# Side-chain swaps in a nanobody against a Natrialba DUF985 protein

The target was a DUF985 domain-containing protein from Natrialba: MPDANDWIERLGLEAHPEGGYYARTYAADAVIDGAHLPDRYDDDRPTATAIYYLLEADDFSAFHRLRSDEIWHFYRGDPLTLYVLDDGLETIELGRDRFQAVVHRDTWFAAELTRDGSDHGYALVGCTVTPGFHYDDFELAGPELADEYPHYGDLIVRLTRRANAVSDD

The starting binder was a nanobody, numbered sequentially along its chain: DVQLVESGGGVVQPGGSLRLSCVASGYPFSLLAMGWYRQAPGKEREKVAHIELDSYAMYADSAKGRFTISRDESKNTVYLQMNSLRPEDTAAYYCRAGEFYTSTIYWGQGTLVTVSS

The two are predicted to dock like this:
Amino acid sequence: MPDANDWIERLGLEAHPEGGYYARTYAADAVIDGAHLPDRYDDDRPTATAIYYLLEADDFSAFHRLRSDEIWHFYRGDPLTLYVLDDGLETIELGRDRFQAVVHRDTWFAAELTRDGSDHGYALVGCTVTPGFHYDDFELAGPELADEYPHYGDLIVRLTRRANAVSDD
Amino acid sequence: DVQLVESGGGVVQPGGSLRLSCVASGYPFSLLAMGWYRQAPGKEREKVAHIELDSYAMYADSAKGRFTISRDESKNTVYLQMNSLRPEDTAAYYCRAGEFYTSTIYWGQGTLVTVSS
């Protein structure tokens, strides 16, 4: 099986600031006018977008949410755990017995390789967003999200990224 | 504190072309989602074009086929190439940046484009 670097090179993946590596593979030519979208959207969106996404064992997809649903498709590698925050914490494992999951709009979620070991050191998935991805729809959580979910504070702090390493106070 | 400096505006005849530039500083450019907006006198500011971190571009209907947004990572610059300009394109054009980690929005001071014979 190819290693993570082989996939990164073969698929032209680039590092994502949420964590992991990605490449956009599809953006629909069909566009929904903002006037015909739910009120949470402020302008037009393509009907769908899709990416390859690769996550290594020493990294994570930081907690984030989108205004659109996001569908995860497991392709190869080690099992991957999705952590989904709604009323409480839901965990979804992809790669052993389940290969597809939907994270519904406006729901905080994160991902990492399943913690009980890895044979390959990565997971390769597809992610589809519908209506399609727009950065204005994306929100990356800070560690203060733990204040809203006190039972899961340690998990949330571990799976968030801090902005203090880049710039600006 | 992202700073955005636009340039390239001016007076051009209908059918002409202009290229707007916006140089970003104060934040890693690879972490900025960039866009161009415009505001004509007496009107609200409206989106013209948007470009994602991976260079995927989207356009307002009024800009499709005539305008091209692009980004140059080596120069920390986003461009708007405007072709086939019309009098209704006359506006102040503003650069917009969205900071990835905080979702903070920054605006440039604008560059004026006048399309008239």
């Amino acid at each position: 099986m190819p290693d993570a670097n082989d996939w990164i090179e073969r698929l032209g993946l680039e590092a994502h600031p949420e964590g992991g590596y990605y490449a956009r593979t599809y953006a629909a030519d069909a566009v929904i006018d903002g006037a015909h979208l739910p009120d949470r959207y402020d302008d037009d969106r393509p009907t769908a977008t899709a990416i390859y996404y690769l996550l290594e064992a020493d990294d994570f997809s930081a907690f984030h949410r989108l205004r659109s649903d996001e569908i995860w498709h497991f392709y190869r590698g080690d099992p991957l755990t999705l952590y989904v925050l709604d009323d409480g914490l839901e965990t979804i494992e992809l790669g052993r017995d389940r290969f597809q999951a939907v994270v519904h709009r406006d729901t905080w979620f994160a991902a990492e390789l399943t913690r009980d070991g890895s044979d390959h050191g990565y997971a390769l998935v597809g992610c589809t967003v519908t209506p399609g991805f727009h950065y204005d729809d994306f929100e990356l959580a800070g560690p203060e999200l733990a204040d809203e979910y006190p039972h899961y504070g340690d998990l949330i702090v571990r799976l968030t990224r801090r902005a203090n390493a880049v710039s600006d106070d | 504190d992202v700073q955005l400096v636009e340039s390239g505006g001016g007076v051009v005849q209908p059918g002409g072309s202009l290229r707007l530039s916006c140089v970003a500083s104060g934040y890693p450019f690879s972490l900025l989602a960039m866009g161009w907006y415009r505001q004509a006198p007496g009107k609200e500011r409206e989106k013209v074009a948007h470009i994602e971190l991976d260079s995927y571009a989207m356009y307002a209907d009024s800009a499709k086929g005539r305008f091209t947004i692009s980004r140059d990572e080596s120069k920390n610059t986003v461009y708007l190439q405007m072709n086939s300009l019309r009098p209704e394109d006359t506006a102040a054009y503003y650069c917009r940046a969205g900071e990835f980690y905080t979702s903070t929005i920054y605006w440039g001071q604008g560059t004026l484009v006048t399309v008239s014979s």

All structures and effects on binding described here were estimates from structure prediction, and none was measured.

## Pro28Val

The Pro28Val mutant in CDR1 was predicted to bind about as well as the parent sequence, here the starting nanobody. Proline had rested against target Val166, whereas valine only grazed Ser167, and binder Phe100 lost touch with target Glu18. Neither contact appeared essential, but the swap offered no gain and was not kept.

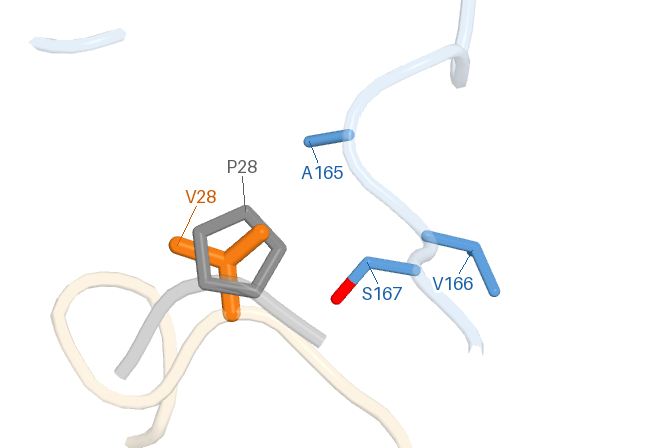
Pro28Val near target Ala165, Val166 and Ser167, with the old side chain in gray, the new one in orange and target residues in blue. The close-ups each come from a single predicted structure, whose polar contacts are dashed; the discussion ignores those that don't recur across predictions.

## Tyr56Gly

With Tyr56Gly in CDR2, the binder was expected to grip the target far more loosely than the parent sequence did. The tyrosine had lain against target Arg24 and Ala27, and the mutant could not be placed reliably on the target. Glycine removes the ring and frees the backbone, and either change might have undermined the fit. Tyr56 was retained.

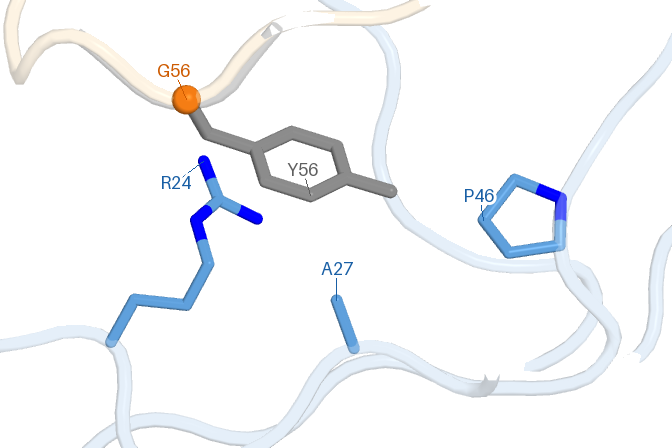
Tyr56Gly beside target Arg24, Ala27 and Pro46, with the mutant laid onto the earlier design's pose.

## Tyr106Lys

For Tyr106Lys in CDR3, predicted affinity showed a large improvement over the parent sequence. Neither residue made a lasting contact with the target, and the only gain elsewhere was added packing between binder Lys47 and target Asp43, so the contacts did not explain an effect of this size. The extra positive charge may have suited this acidic target, or the loop may have settled differently. The mutant became the parent sequence.

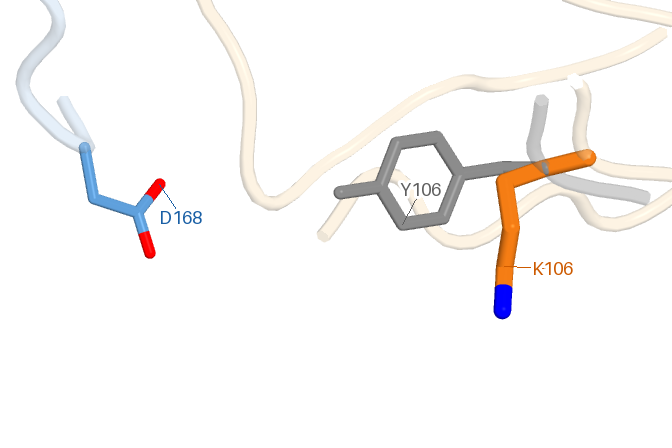
Tyr106Lys shown with target Asp168.

## Tyr101His

Carrying Tyr101His in CDR3, the binder was modelled as impaired relative to the new parent sequence. Tyrosine had sat against target Leu140 and Ala163, while histidine merely brushed these residues and the stretch from Asn164 to Val166. Binder Met58 also shifted from target His134 to Pro46. The smaller, more polar ring probably covered the nonpolar patch less well, and the swap was dropped.

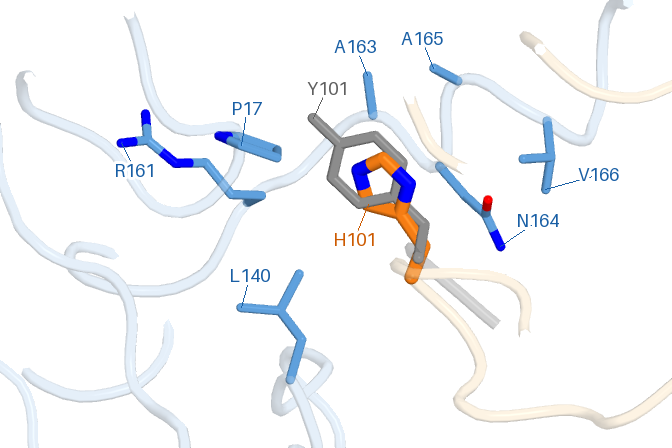
Tyr101His among target residues including Leu140, Ala163, Asn164, Ala165 and Val166.

## Tyr56Glu

In the computational screen, Tyr56Glu was predicted to weaken binding greatly. As with glycine, no dependable binding arrangement emerged to replace the one in which tyrosine met target Arg24 and Ala27. Glutamate could in principle pair with arginine, but it lacks a flat face to lay against one. Both mutants therefore suggested a need for the ring, and Tyr56 stayed.

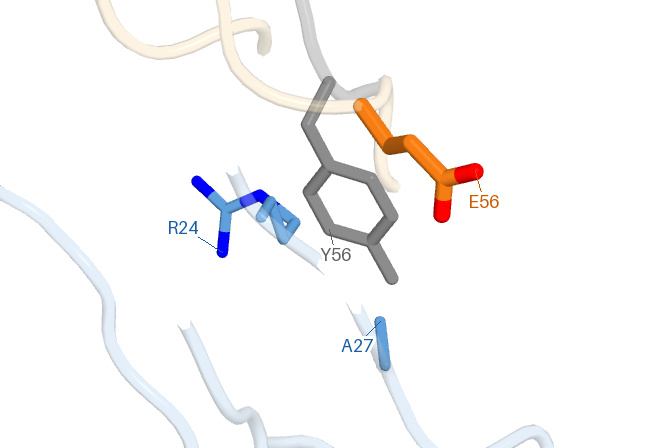
Tyr56Glu beside target Arg24 and Ala27, with the mutant laid onto the earlier design's pose.

## Tyr101Asn

Against the parent sequence, the Tyr101Asn mutant was predicted to be the weaker binder. The short amide kept no regular contact where tyrosine had reached target Leu140 and Ala163. Packing was also lost between binder Lys47 and target Asp43, and between binder Phe100 and target Glu18. Like histidine, asparagine seemed too small and polar for this site, and it was not adopted.

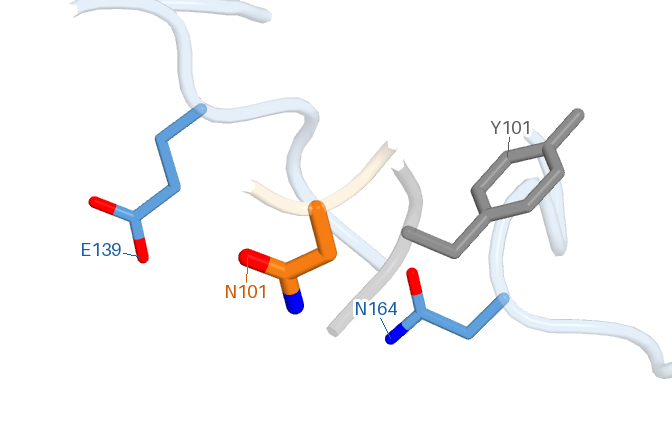
Tyr101Asn near target Glu139 and Asn164, with the old binder laid onto the new pose.

## Tyr27Met

Once Tyr27Met was made in CDR1, the computed grip on the target was looser than that of the parent sequence. Tyr27 had leaned on target Val166, but methionine found no consistent partner. Although also hydrophobic, its flexible chain may have held that position less well than a rigid ring. The tyrosine remained.

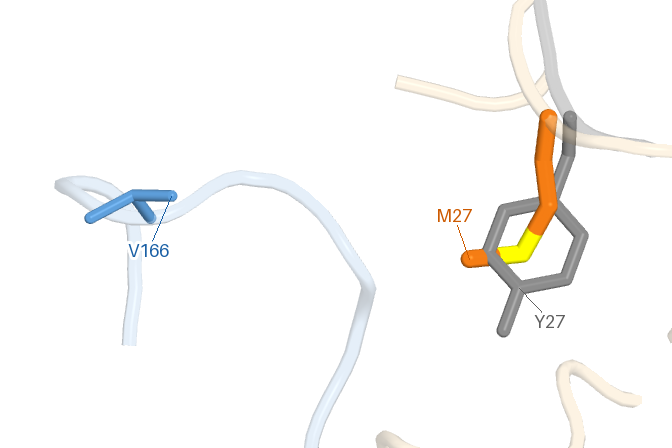
Tyr27Met next to target Val166.

## Phe100Gln

Predicted affinity declined from that of the parent sequence with Phe100Gln in CDR3. Phenylalanine had nestled among target His16, Pro17, Glu18, Tyr135, Phe138 and Leu140, and glutamine kept only the contact with Tyr135. This pocket, lined largely by rings and nonpolar groups, was presumably poorly filled by a slender polar side chain. The swap was discarded.

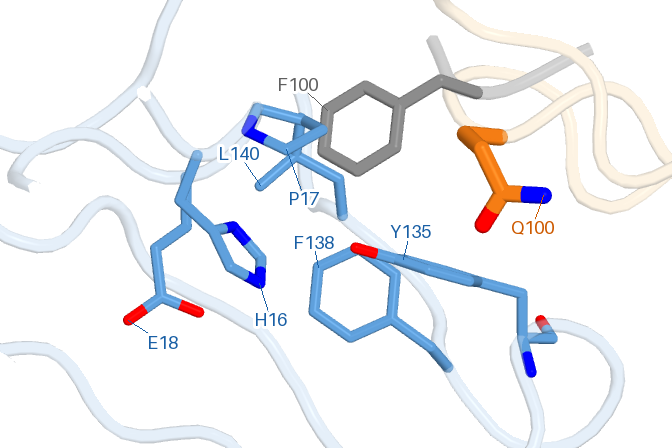
Phe100Gln amid target His16, Pro17, Glu18, Tyr135, Phe138 and Leu140.

## His50Tyr

The binder carrying His50Tyr in CDR2 was essentially unchanged in modelled binding. Tyrosine preserved the histidine's contact with target His134 and added a hydrogen bond to the backbone of target Tyr135, but binder Glu52 lost its own bond to that backbone. Binder Met58 gained contact with target Pro46, while binder Lys47 lost packing with target Asp43. These exchanges apparently cancelled, and the parent sequence stood.

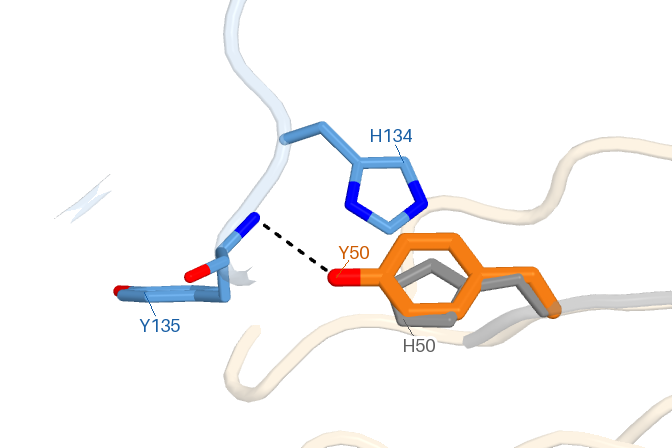
His50Tyr beside target His134 and Tyr135.

## Met58Glu

Met58Glu in CDR2 was computed to weaken binding severely. Methionine had lain against target His134, and the mutant gave no trustworthy complex from which new contacts could be read. One possible cause was the cost of confining a carboxylate in a spot that methionine had occupied without any charge. Met58 was kept.

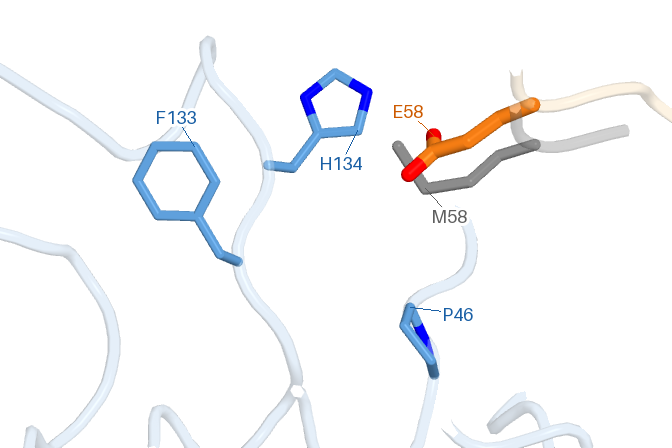
Met58Glu shown with target Pro46, Phe133 and His134.

## Asp54Asn

The Asp54Asn mutant in CDR2 probably bound more weakly than the parent sequence, according to the prediction. Aspartate had touched target Tyr22 and formed a salt bridge with Arg24, whereas asparagine made only a hydrogen bond to Tyr22. Binder Glu52 also lost its bond to the target Tyr135 backbone, and binder Met58 left target His134. Because the two side chains are so similar in shape, the missing charge was the likely cause. The swap was rejected.

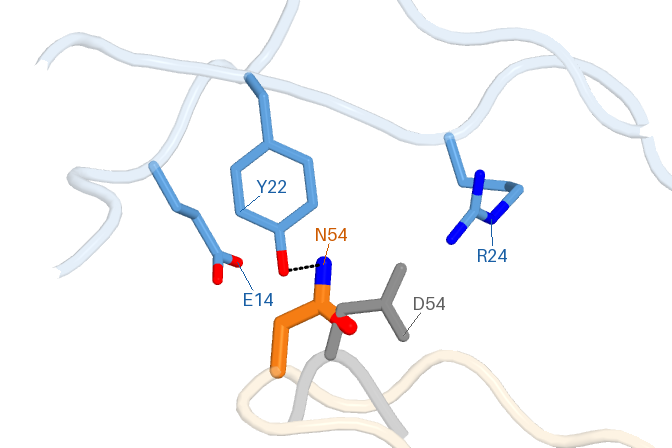
Asp54Asn near target Glu14, Tyr22 and Arg24.

## Gly98Arg

With Gly98Arg in CDR3, the binder was expected to hold the target more tightly than the parent sequence did. Glycine had made no stable contact. Arginine reached across to lie against target Tyr135 and Asp136 and hydrogen-bonded to the backbones of Tyr135 and Phe138. Its length and hydrogen-bond donors plausibly let it use surface that glycine had left unengaged. This mutant, which also carried Lys106, became the parent sequence.

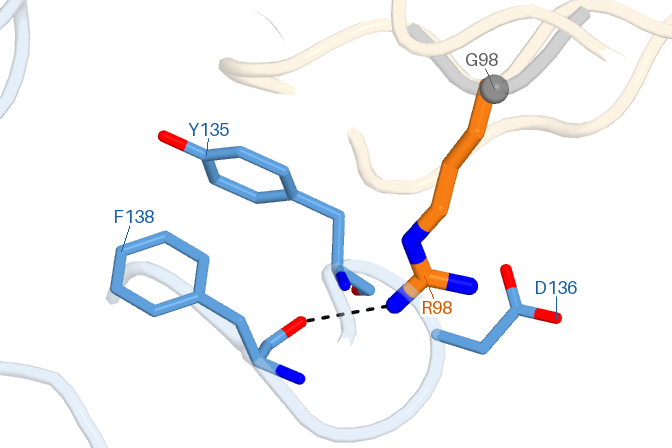
Gly98Arg with target Tyr135, Asp136 and Phe138.

## His50Ser

For His50Ser, predicted affinity showed no real departure from the updated parent sequence. Serine hydrogen-bonded to target His134 where histidine had rested against it. Binder Glu52 gained contact with His134 but lost a salt bridge to target Arg24, and binder Met58 moved from His134 to target Arg45 and Pro46. Position 50 thus seemed to tolerate both small and large side chains as its neighbours adjusted. His50 was left in place.

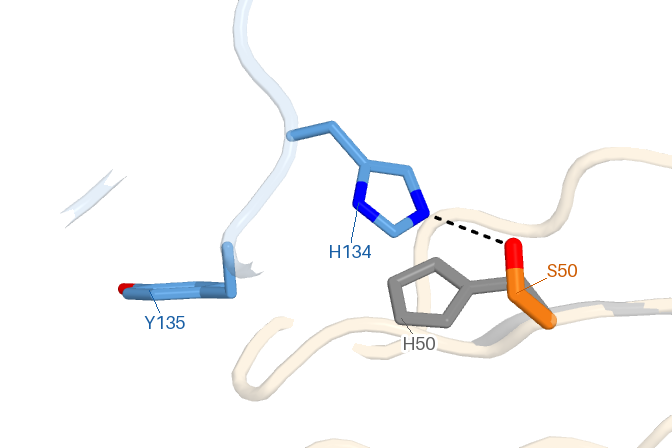
His50Ser beside target His134 and Tyr135.

## Phe100Trp

Carrying Phe100Trp, the binder was predicted to be heavily impaired relative to the parent sequence. Tryptophan still met target His16, Pro17, Glu18, Tyr135 and Phe138, but it lost Leu140, and the salt bridge between binder Glu52 and target Arg24 disappeared. These losses seemed modest for so large a decline, so the bulkier ring may also have strained the fit. Together with glutamine, it suggested a pocket closely matched to phenylalanine, which was retained.

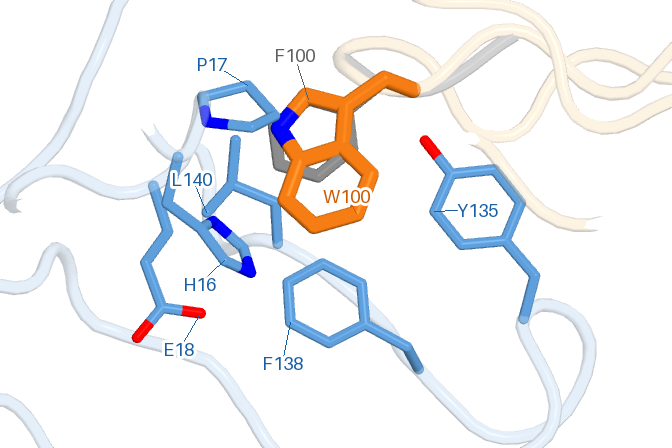
Phe100Trp amid target His16, Pro17, Glu18, Tyr135, Phe138 and Leu140.

## Asp54Ser

The calculations predicted that Asp54Ser would weaken binding markedly. Serine gave up the salt bridge with target Arg24 and only skimmed Glu14 and Tyr22. As with asparagine, binder Glu52 lost its bond to the target Tyr135 backbone and binder Met58 lost target His134. A new hydrogen bond from binder Tyr56 to the target Ala27 backbone did not compensate. Serine probably lacked both the charge and the reach required, and it was not carried forward.

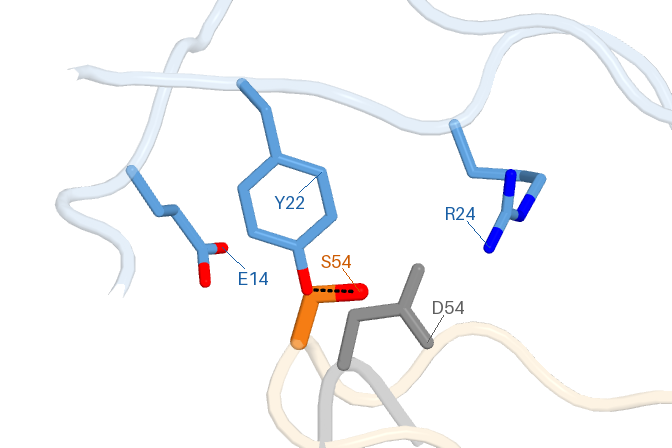
Asp54Ser near target Glu14, Tyr22 and Arg24.

## Arg98Tyr

Compared with the parent sequence, Arg98Tyr was modelled as the weaker binder. Tyrosine kept the contact with target Tyr135 and the hydrogen bond to the Phe138 backbone, but lost the Tyr135 backbone bond and the contact with Asp136. Binder Glu52 also released the Tyr135 backbone, although binder Ser103 newly touched target Glu139 and bonded to the Leu140 backbone. Bulk alone apparently could not replace arginine's donors and positive charge near Asp136, so Arg98 stayed.

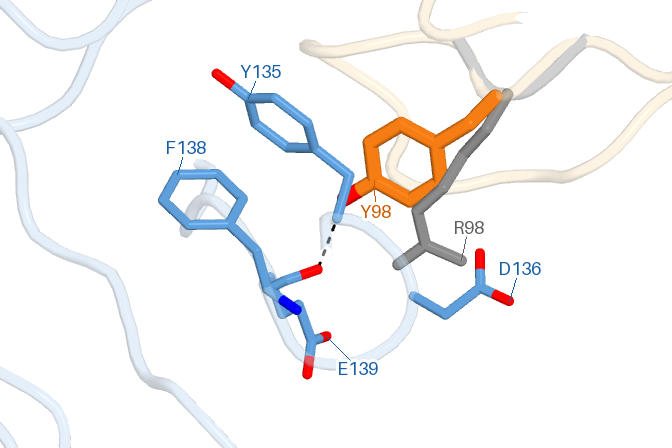
Arg98Tyr with target Tyr135, Asp136, Phe138 and Glu139.

## Met58Leu

After Met58Leu, the binder was expected to grip the target about as tightly as the parent sequence did. Leucine settled against target Pro46 instead of His134, exchanging one packing partner for another. Set beside the glutamate mutant, this suggested that nonpolar character mattered more here than the exact partner. With no gain, the swap was set aside.

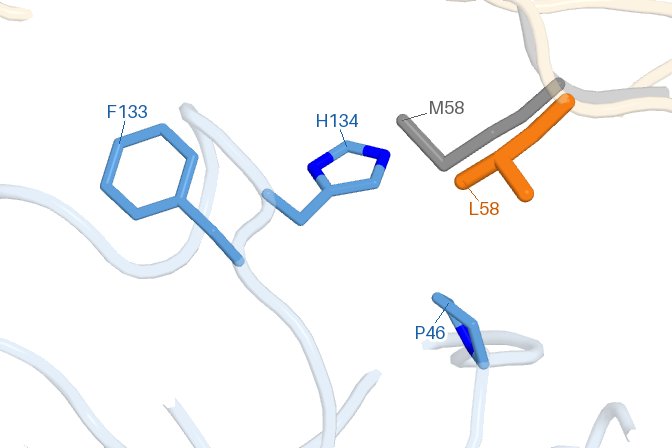
Met58Leu shown with target Pro46, Phe133 and His134.

## Asp54Arg

Asp54Arg brought a decline in predicted affinity from the parent sequence. Arginine kept contact with target Tyr22, but formed a salt bridge with Glu14 in place of the aspartate's bridge with Arg24. Binder Glu52 again lost the target Tyr135 backbone, and binder Met58 again lost target His134. Since every swap at position 54 shared these losses, the pairing with Arg24 probably helped to seat CDR2 as a whole. Asp54 was retained.

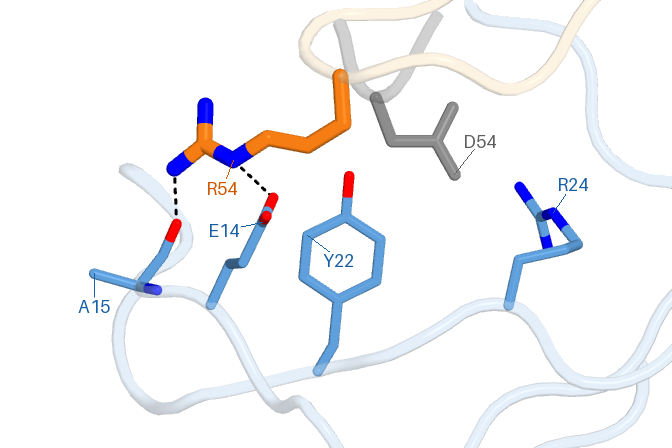
Asp54Arg near target Glu14, Ala15, Tyr22 and Arg24.

## The resulting design and what the predictions favored

The best design was Tyr106Lys + Gly98Arg, which had a confidently modelled interface and was predicted to bind far better than the starting nanobody.

Its sequence was: DVQLVESGGGVVQPGGSLRLSCVASGYPFSLLAMGWYRQAPGKEREKVAHIELDSYAMYADSAKGRFTISRDESKNTVYLQMNSLRPEDTAAYYCRAREFYTSTIKWGQGTLVTVSS

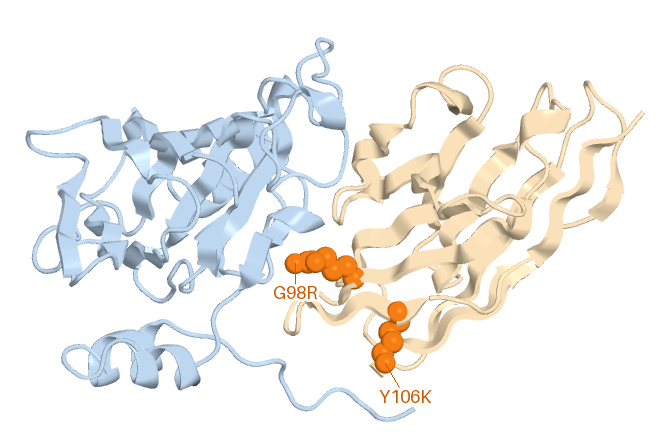
The whole final complex, with the target in pale blue, the binder in pale orange and the side chains changed by Tyr106Lys + Gly98Arg as orange spheres.

In CDR3, the predictions favored phenylalanine at position 100, within the pocket between target His16 to Glu18 and Tyr135, Phe138 and Leu140. They favored tyrosine at 101 to cover target Leu140 and Ala163, and arginine at 98 to engage the backbone of target Tyr135 and Phe138. Lysine was strongly preferred to tyrosine at 106, for reasons the contacts left open.

In CDR2, they favored aspartate at 54 and tyrosine at 56, both facing target Arg24, and a nonpolar residue at 58. In CDR1, tyrosine was preferred at 27, against target Val166. Positions 28 and 50 tolerated the swaps tried. Binder Lys47, Glu52 and Arg96 formed salt bridges with target Asp43, Arg24 and Asp136 respectively, but were never varied, so their importance remained untested.

The predictions argued against removing the ring at 56, placing a negative charge at 58, neutralizing or reversing the charge at 54, and using smaller polar residues at 100 or 101. They also argued against enlarging Phe100 to tryptophan, since that pocket appeared to reward a close fit more than added bulk.